Designing an antibody Fv against ribosomal protein bS20

How do you hold on to a helical surface crowded with arginines? Their charged tips invite carboxylates and their long stems offer nonpolar surface, but both must compete with water, and here glutamates and small hydrophobic patches lie among them. Our target is the small ribosomal subunit protein bS20 from Planctomycetota. Every structure and binding change we discuss is computed by a model, and none is measured.

The target: MPNTSSASKRLRQNEKRRLLNRATRSNMRSTIRRVREAVENNDLETAKNEFKVAQKKLDRAAANNLIHKNAAARTKSRLNNLIKNAAQTA

The starting Fv: VH: EVQLVESGGGLVQPGGSLRLSCAASGFTVSDYLMHWVRQAPGKGLEWVASISDEELTISYADSVKGRFTISADTSKNTAYLQMNSLRAEDTAVYYCARAPHGSPTDEFTAGMAYWGQGTLVTVSS VL: DIQMTQSPSSLSASVGDRVTITCRASQSRLVRVAWYQQKPGSAPSLLIYSHSTLQSGVPSRFSGSRSGTDFTLTISSLQPEDFATYYCQQQSPTGRSTFGQGTKVEIK

This is the structural model for those sequences.
Amino acid sequence: MPNTSSASKRLRQNEKRRLLNRATRSNMRSTIRRVREAVENNDLETAKNEFKVAQKKLDRAAANNLIHKNAAARTKSRLNNLIKNAAQTA
Amino acid sequence: EVQLVESGGGLVQPGGSLRLSCAASGFTVSDYLMHWVRQAPGKGLEWVASISDEELTISYADSVKGRFTISADTSKNTAYLQMNSLRAEDTAVYYCARAPHGSPTDEFTAGMAYWGQGTLVTVSS
Amino acid sequence: DIQMTQSPSSLSASVGDRVTITCRASQSRLVRVAWYQQKPGSAPSLLIYSHSTLQSGVPSRFSGSRSGTDFTLTISSLQPEDFATYYCQQQSPTGRSTFGQGTKVEIK
């Protein structure tokens, strides 16, 4: 148990960071889900708009080391291909 | 050589919990879409959950949503299925499976090219 | 969810027969289909993915095709090792998946 002001502050800051990272990851998953749902519903305009949002979030998360840059790149490529294939089928 | 080994199955009472593991070798788990599929005795196949990309893409069957959690640990090269609030109808052999190709094509190919041998979960009072 | 209605539920056939198994999807939009073989006591094995692409190591007597919402697995000349249960599987853009109920192919 920390008994110093510096140690107690560090513990509080670590918990705040952990909660923020968890919320950020959950927010990314929700945006990715919205792209996929828009594609399934053949709403390509929404899919493209949500994809732009997803790209920003994925790039930021990779830059902040929340996810590996390769995971961000793979996810962006998968979502882009999903939209392209849906547009060709429409 | 691609191998998947499931473990963690067993006998549990209704309402109980189990955690299944899928230890992977010959590939990196985070590079592929990974699946859990179950088969009740004498019945057909039922998809349970899928995961890819450091948990960025996660899907669940309606029958398990809210009770089961799929996850992966890249440092251990292992996928997991945490099963809570188990019911008799969850009794099945649980298979872990991997998509045929790595990113980015897996979502357009449909398929589970590599399977483990399965682990039996029995939920019985 | 997209339903996969597989038919027939079982069939009897002789070595050398042409066998056709059909899955009908409740919708055709953006459905991806795979086919599996399963023998008793074993995990399923992948035969066909992307409707018609043969998995590596699978004999060429297996083929897959699509017409609208109908997806078909064909075995051009049934062999003794082909007596098994066959499943179709679809995957949607949300990543959700369903299997058909299976077709048991038995020796006549």

Binder residues carry HC or LC, for heavy or light chain; unlabelled residues belong to the target. Numbering runs sequentially along each chain, without an antibody numbering scheme. At the outset, HC loops face Arg74 and Arg78, while LC loops lie against Arg36, Val39, Glu40 and Leu82. We compare each trial with the parent sequence, the best design so far.

Trial 1. With LC R29L, R32Y and P93Y, predicted engagement of the target wanes sharply. In the parent, LC Arg29 hydrogen-bonds to the backbone of Val39 and Glu40, and LC Arg32 grazes Asn85. LC Pro93 rests against Val39, Glu40 and Leu82, its backbone hydrogen-bonded to Arg36. The variant cannot be placed reliably, so we have no new contacts to inspect, and we keep the parent.

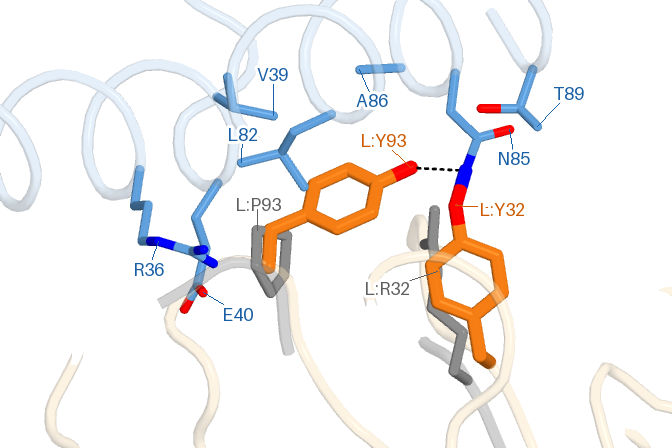
LC P93Y and R32Y near Arg36, Val39, Glu40, Leu82 and Asn85, with old side chains gray, new ones orange and target residues blue. These views use one predicted model apiece and draw its polar contacts as dashes; the discussion ignores those that don't recur across predictions.

Trial 2. Should the binder carry HC T57L and LC Q91E, its affinity is predicted to rise. HC Thr57 only brushes Ile32 and Arg36, whereas leucine packs against Arg36, plausibly using its nonpolar stem. HC Leu56 also gains contact with Ile32, and LC Thr94 with Arg36. LC position 91 makes no lasting contact either way, though we cannot separate the two effects. Both substitutions enter the parent sequence.

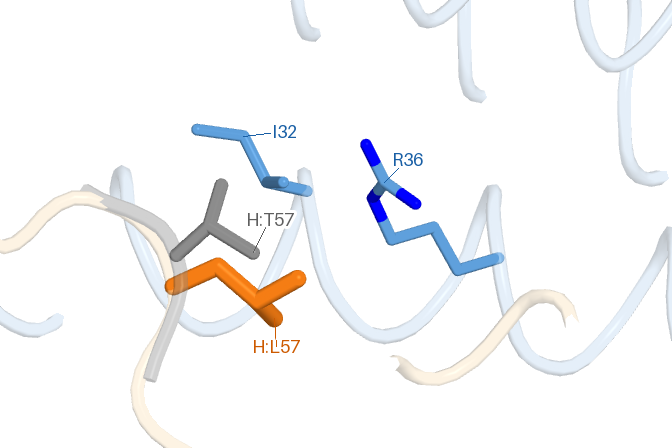
HC T57L beside Ile32 and Arg36.

Trial 3. The short version for HC L56G with LC G95F: likely better binding. HC Leu56 gives up packing against Met28, Ile32, Ile67 and Thr75, while LC Phe95 reaches Arg36, which glycine did not. The pose shifts, and HC Glu54 takes over the salt bridges to Arg74 and Arg78 from HC Asp53. Perhaps losing bulk on one side and adding a ring on the other lets the Fv settle differently. We carry both forward.

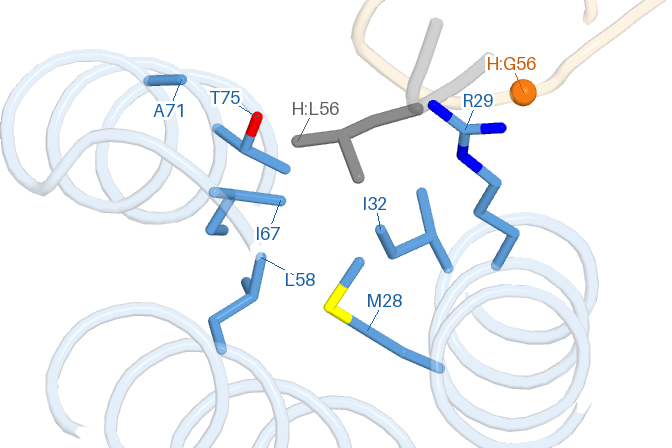
HC L56G with Met28, Arg29, Ile32, Ile67 and Thr75.

Trial 4. We check HC E55Y with LC P93W and F95E computationally, and it looks like a major downgrade. In the parent, HC Glu55 bridges Arg36 and Arg78 while packing on Ile32 and Thr75, and tyrosine cannot supply its charge. LC Pro93 and Phe95 also touch Arg36, so three partners of one arginine change together. No dependable pose emerges, and the parent stands.

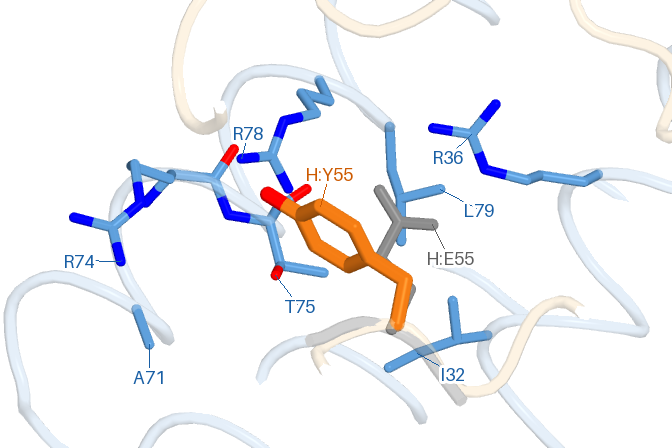
HC E55Y, overlaid on the parent's pose, among Ile32, Arg36, Thr75 and Arg78.

Trial 5. Probably, HC D31Q and F108Q with LC P93T leave the binder holding the target far less tightly. They remove the carboxylate of HC Asp31 that pairs with Arg74, and the rings of HC Phe108 and LC Pro93 that cover Leu82. Polar replacements may suit that leucine poorly, but without a trustworthy pose this remains inference. We keep none of them.

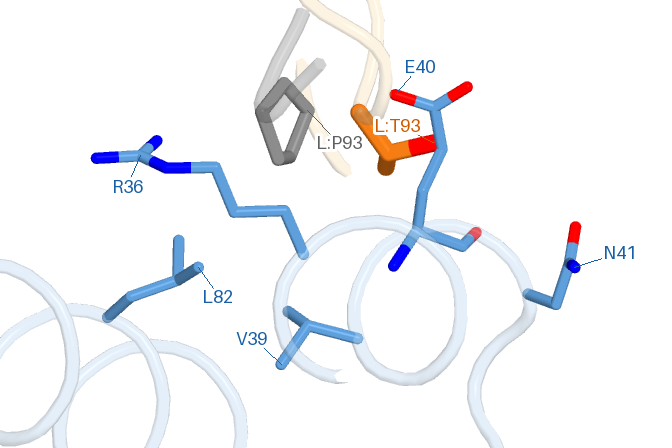
LC P93T, overlaid on the parent's pose, near Arg36, Val39, Glu40 and Leu82.

Trial 6. For HC D31Q and E55W with LC R29F, modelled engagement falls steeply. HC Gln31 loses touch with Arg74. HC Trp55 packs on Arg78 but forms neither of glutamate's salt bridges. LC Phe29 still leans on Asn42, without arginine's hydrogen bonds to that residue and the Val39 backbone. Packing seems a poor exchange for these polar contacts, and the parent stays.

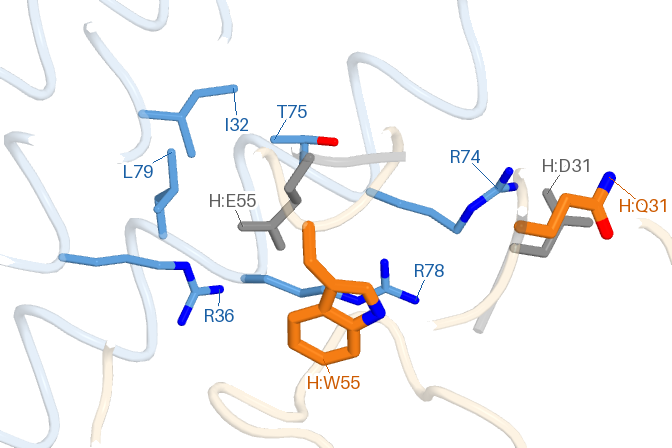
HC E55W and D31Q with Ile32, Arg36, Arg74, Thr75 and Arg78.

Trial 7. Should the binder carry LC L30E, R32L and P93Q, its expected affinity drops a long way. LC Leu30 sits on Val39 and Ala86, an unpromising place for a charge. LC Arg32 has only a glancing contact to lose, but the proline against Glu40 and Leu82 is gone again. The model finds no convincing arrangement, so we discard the variant.

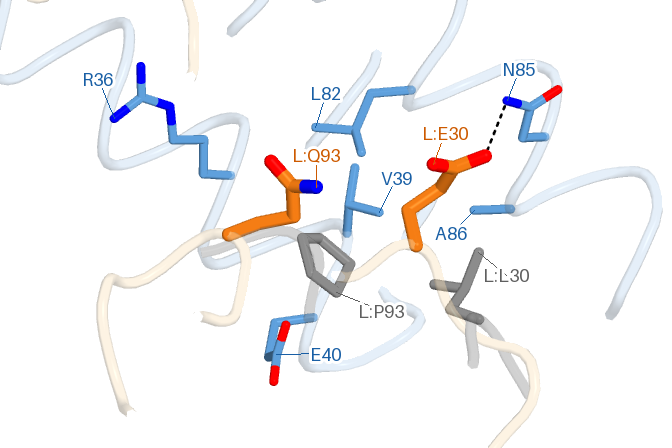
LC P93Q and L30E near Arg36, Val39, Glu40, Leu82 and Ala86.

Trial 8. In short, for LC R32H, P93K and T94K: likely much worse binding. Lysines near Glu37 and Glu40 might sound complementary. However, LC Thr94 already hydrogen-bonds to Glu40 through both backbone and side chain, and packs along Arg36, Glu37 and Glu40. Long cations may spoil that fit and repel Arg36, although the pose is too uncertain to tell. The parent is retained.

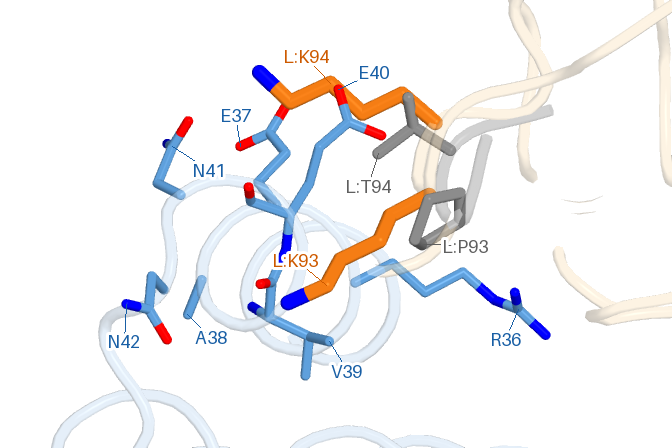
LC T94K and P93K, overlaid on the parent's pose, along Arg36, Glu37, Val39 and Glu40.

Trial 9. Checked in silico, HC D31K with LC L30I and S92T looks like an upgrade. LC Thr92 keeps serine's hydrogen bond to Glu40 and adds packing, plausibly through its extra methyl. LC Ile30 keeps Ala86 but releases Val39. Surprisingly, HC Lys31 trades a salt bridge for packing against the like-charged Arg74. Elsewhere, the HC Pro104 backbone gains a hydrogen bond to Asn81, and LC Arg29 leaves Asn42. All three substitutions join the parent sequence, with the credit undivided.

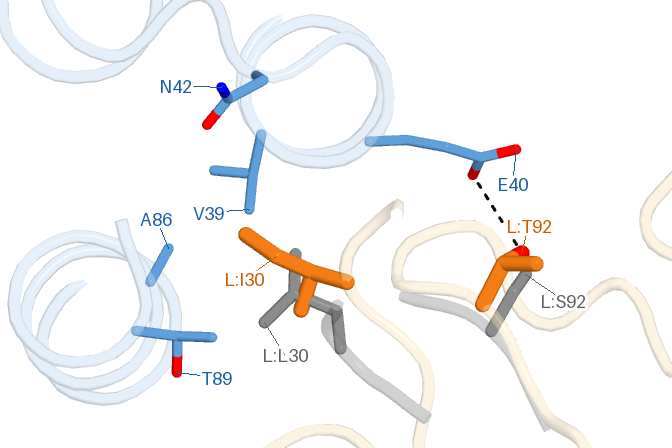
LC L30I and S92T with Val39, Glu40, Asn42 and Ala86.

Trial 10. Most likely, HC D53I and I58T leave the binder holding on about as tightly. HC position 53 merely skims Arg29 as either residue, and HC position 58 has no persistent partner. Both made contacts at the start but now appear peripheral. HC Pro104 picks up packing on Arg74 to no evident benefit, and we stay with the parent.

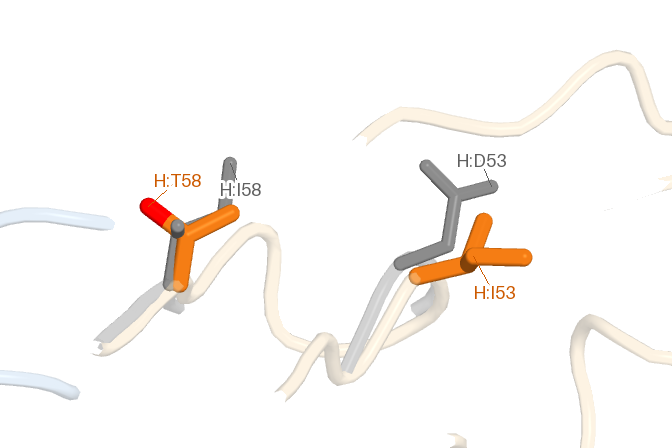
HC D53I and I58T, with no target residue close enough to draw.

Trial 11. With HC P104E and LC V31G and F95L, predicted engagement weakens. The HC Pro104 backbone hydrogen-bonds to Ser77 and Asn81; glutamate loses both bonds and scarcely reaches Arg74. LC Leu95 only grazes Arg36, where phenylalanine packed, and LC position 31 stays out of contact. Proline's restraint on the loop and the ring's broad face may both be missed. We move on without these substitutions.

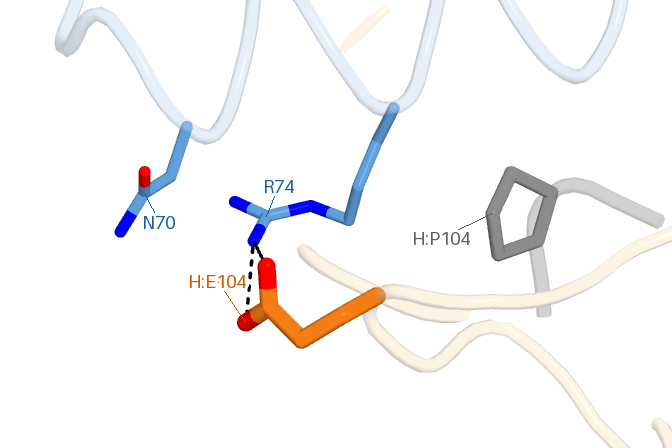
HC P104E near Asn70 and Arg74, with the parent overlaid on the variant's pose.

Trial 12. Should the binder carry HC I58T, A99S and F108Y, its affinity is predicted to hold roughly steady. HC positions 58 and 99 make no consistent contact before or after. HC Tyr108 packs on Leu82 as phenylalanine does, suggesting room for a hydroxyl on the ring. The bond from HC Pro104 to Asn81 disappears without obvious cost. The parent remains.

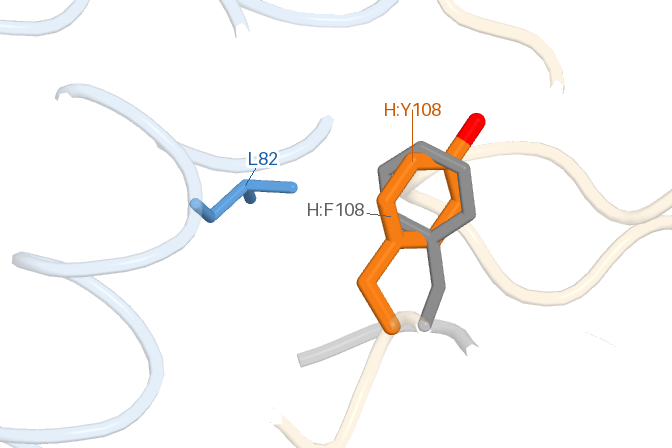
HC F108Y beside Leu82.

Trial 13. The short version for HC L57E and E107Y with LC E91Q: likely worse binding. HC Leu57 now lies on Arg33, and glutamate keeps that packing while adding a salt bridge. Meanwhile, HC Tyr107 still packs on Arg78 but turns a salt bridge into a hydrogen bond, and HC Glu55 slips off Ile32. LC position 91 again has no steady partner. Charge pairing may count for more at Arg78 than at Arg33. We keep the parent.

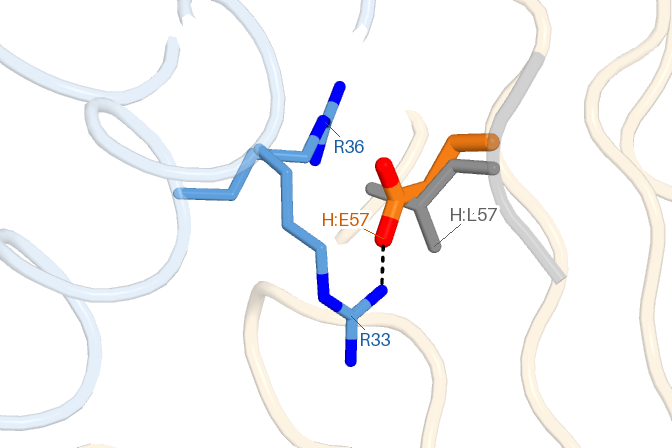
HC L57E with Arg33 and Arg36.

Trial 14. We check HC E55D and G56D in the model, and they look like a severe downgrade. Aspartate keeps the charge at HC position 55 but is one methylene shorter, and its contacts with Ile32, Arg36, Thr75 and Arg78 all vanish. HC Asp56 gains packing on Arg29 and a salt bridge and backbone hydrogen bond to Arg33, while HC Lys31 leaves Arg74. Either shorter reach or a displaced loop could be responsible. Neither substitution is kept.

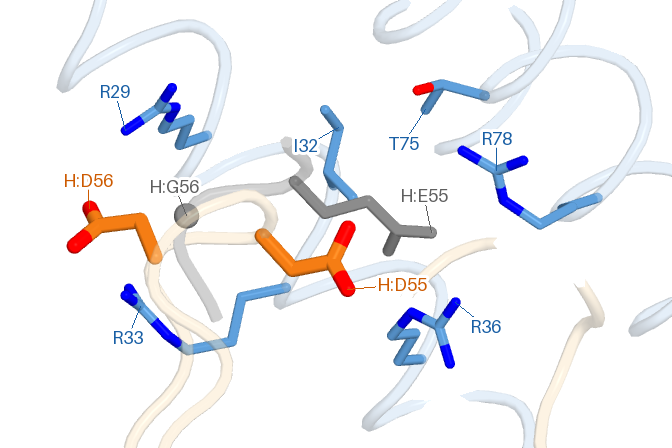
HC E55D and G56D among Arg29, Ile32, Arg33, Arg36, Thr75 and Arg78.

Trial 15. Probably, HC E107S with LC T92F and T94N leaves binding much looser. Serine cannot replace the salt bridge from HC Glu107 to Arg78, and both threonines that hydrogen-bond to Glu40 are exchanged. That plausibly weakens the grip of both chains, but the model offers no firm placement to confirm it. The parent carries on.

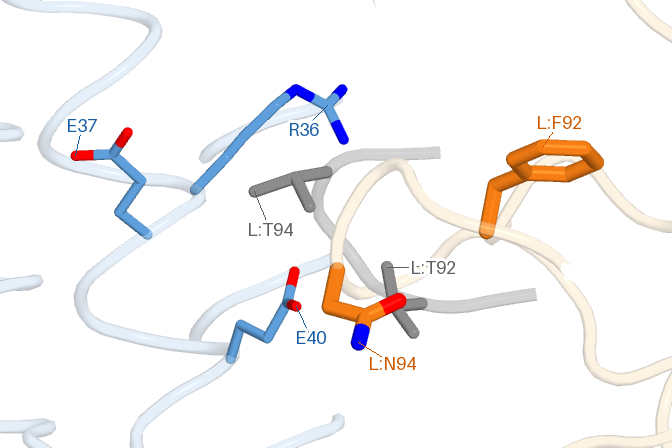
LC T94N and T92F, overlaid on the parent's pose, near Arg36, Glu37 and Glu40.

Trial 16. For HC E54S with LC R29I and P93I, computed engagement wanes markedly. Serine removes the carboxylate that bridges Arg74 and Arg78, while LC Arg29 by now has only faint contacts to give up. Isoleucine preserves the greasiness of LC Pro93 but lacks its backbone constraint. With no credible pose, we cannot divide the blame, and the parent stands.

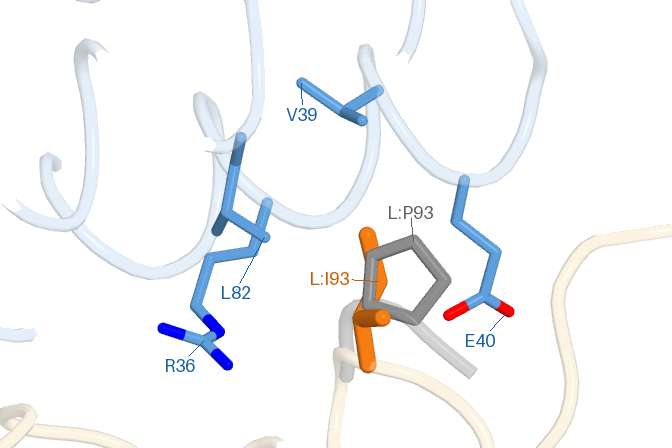
LC P93I with Arg36, Val39, Glu40 and Leu82.

Trial 17. Should the binder carry HC G102F and D106N with LC F95L, we expect its affinity to fall. HC Phe102 gains packing on Arg74, where glycine had none, and HC Asn106 loses aspartate's slight contact with Asn81 and Asn85. LC Leu95 again hardly reaches Arg36. That loss recurs from trial 11, making it a reasonable suspect, though it is never tested alone. We retain the parent.

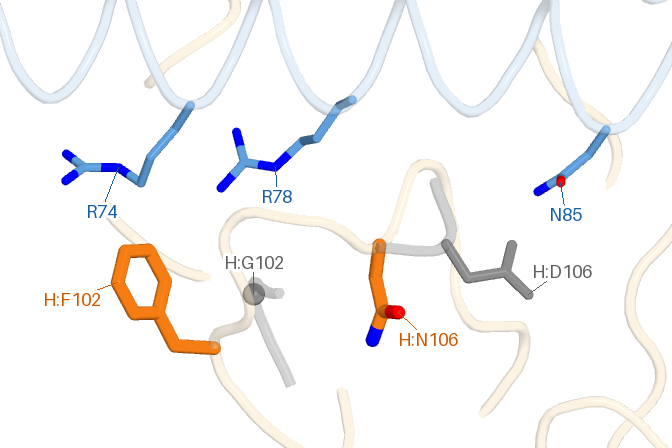
HC D106N and G102F with Arg74, Arg78 and Asn85.

Trial 18. In brief, for HC S103L with LC R32L: likely little change. HC position 103 swaps a passing contact with Arg78 for one with Arg74, and LC Leu32 drifts clear of Asn85. HC Phe108 gains packing on Asn85 as HC Glu107 loses packing on Arg78. The parent stays, and this tolerance suggests that LC R32L was not the main trouble in trial 7.

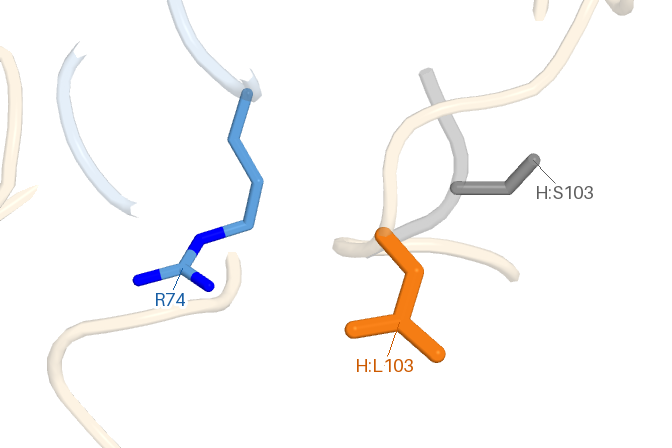
HC S103L near Arg74.

The best design is therefore the one from trial 9, predicted to bind far better than the start, with a confidently modelled interface. It carries HC D31K, L56G and T57L, and LC L30I, Q91E, S92T and G95F.

Its sequence: VH: EVQLVESGGGLVQPGGSLRLSCAASGFTVSKYLMHWVRQAPGKGLEWVASISDEEGLISYADSVKGRFTISADTSKNTAYLQMNSLRAEDTAVYYCARAPHGSPTDEFTAGMAYWGQGTLVTVSS VL: DIQMTQSPSSLSASVGDRVTITCRASQSRIVRVAWYQQKPGSAPSLLIYSHSTLQSGVPSRFSGSRSGTDFTLTISSLQPEDFATYYCQQETPTFRSTFGQGTKVEIK

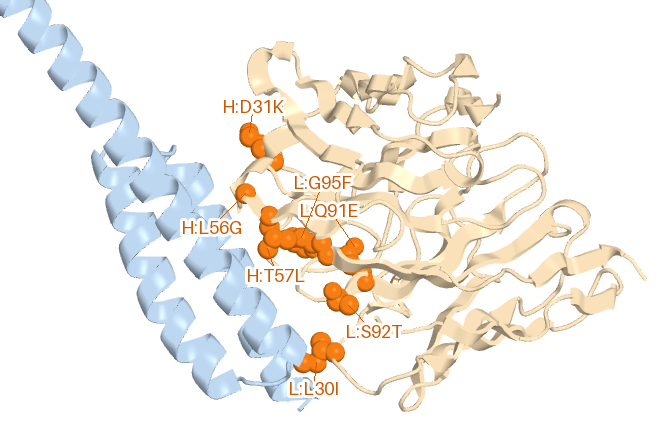
The final complex, with the target pale blue, the binder pale orange and side chains that differ from the start as orange spheres.

So what does this target want? Substitutions always come in groups here, so our answers are inferences. On the heavy chain, the predictions favor glutamates at HC 54, 55 and 107, converging on Arg78 and also reaching Arg74 and Arg36. Around them they favor glycine at HC 56, leucine at HC 57 against Arg33, proline at HC 104 beside Ser77 and Asn81, and phenylalanine or tyrosine at HC 108 on Leu82.

On the light chain, they favor a compact loop: threonines at LC 92 and 94 to hydrogen-bond with Glu40, proline at LC 93, and phenylalanine at LC 95 against Arg36. An aliphatic side chain at LC 30 covers Ala86. Away from this core, HC 53, 58, 99 and 103 and LC 32 appear more forgiving.

The predictions argue most consistently against replacing LC Pro93 or HC Glu55, since every variant that does so fares far worse, and they also discourage leucine at LC 95. Nor do they reward charge matching everywhere: new salt bridges to Arg33 do not offset losses elsewhere, and HC Lys31 is accommodated beside Arg74. What they favor is acidic side chains that reach the central arginines, with close packing around them.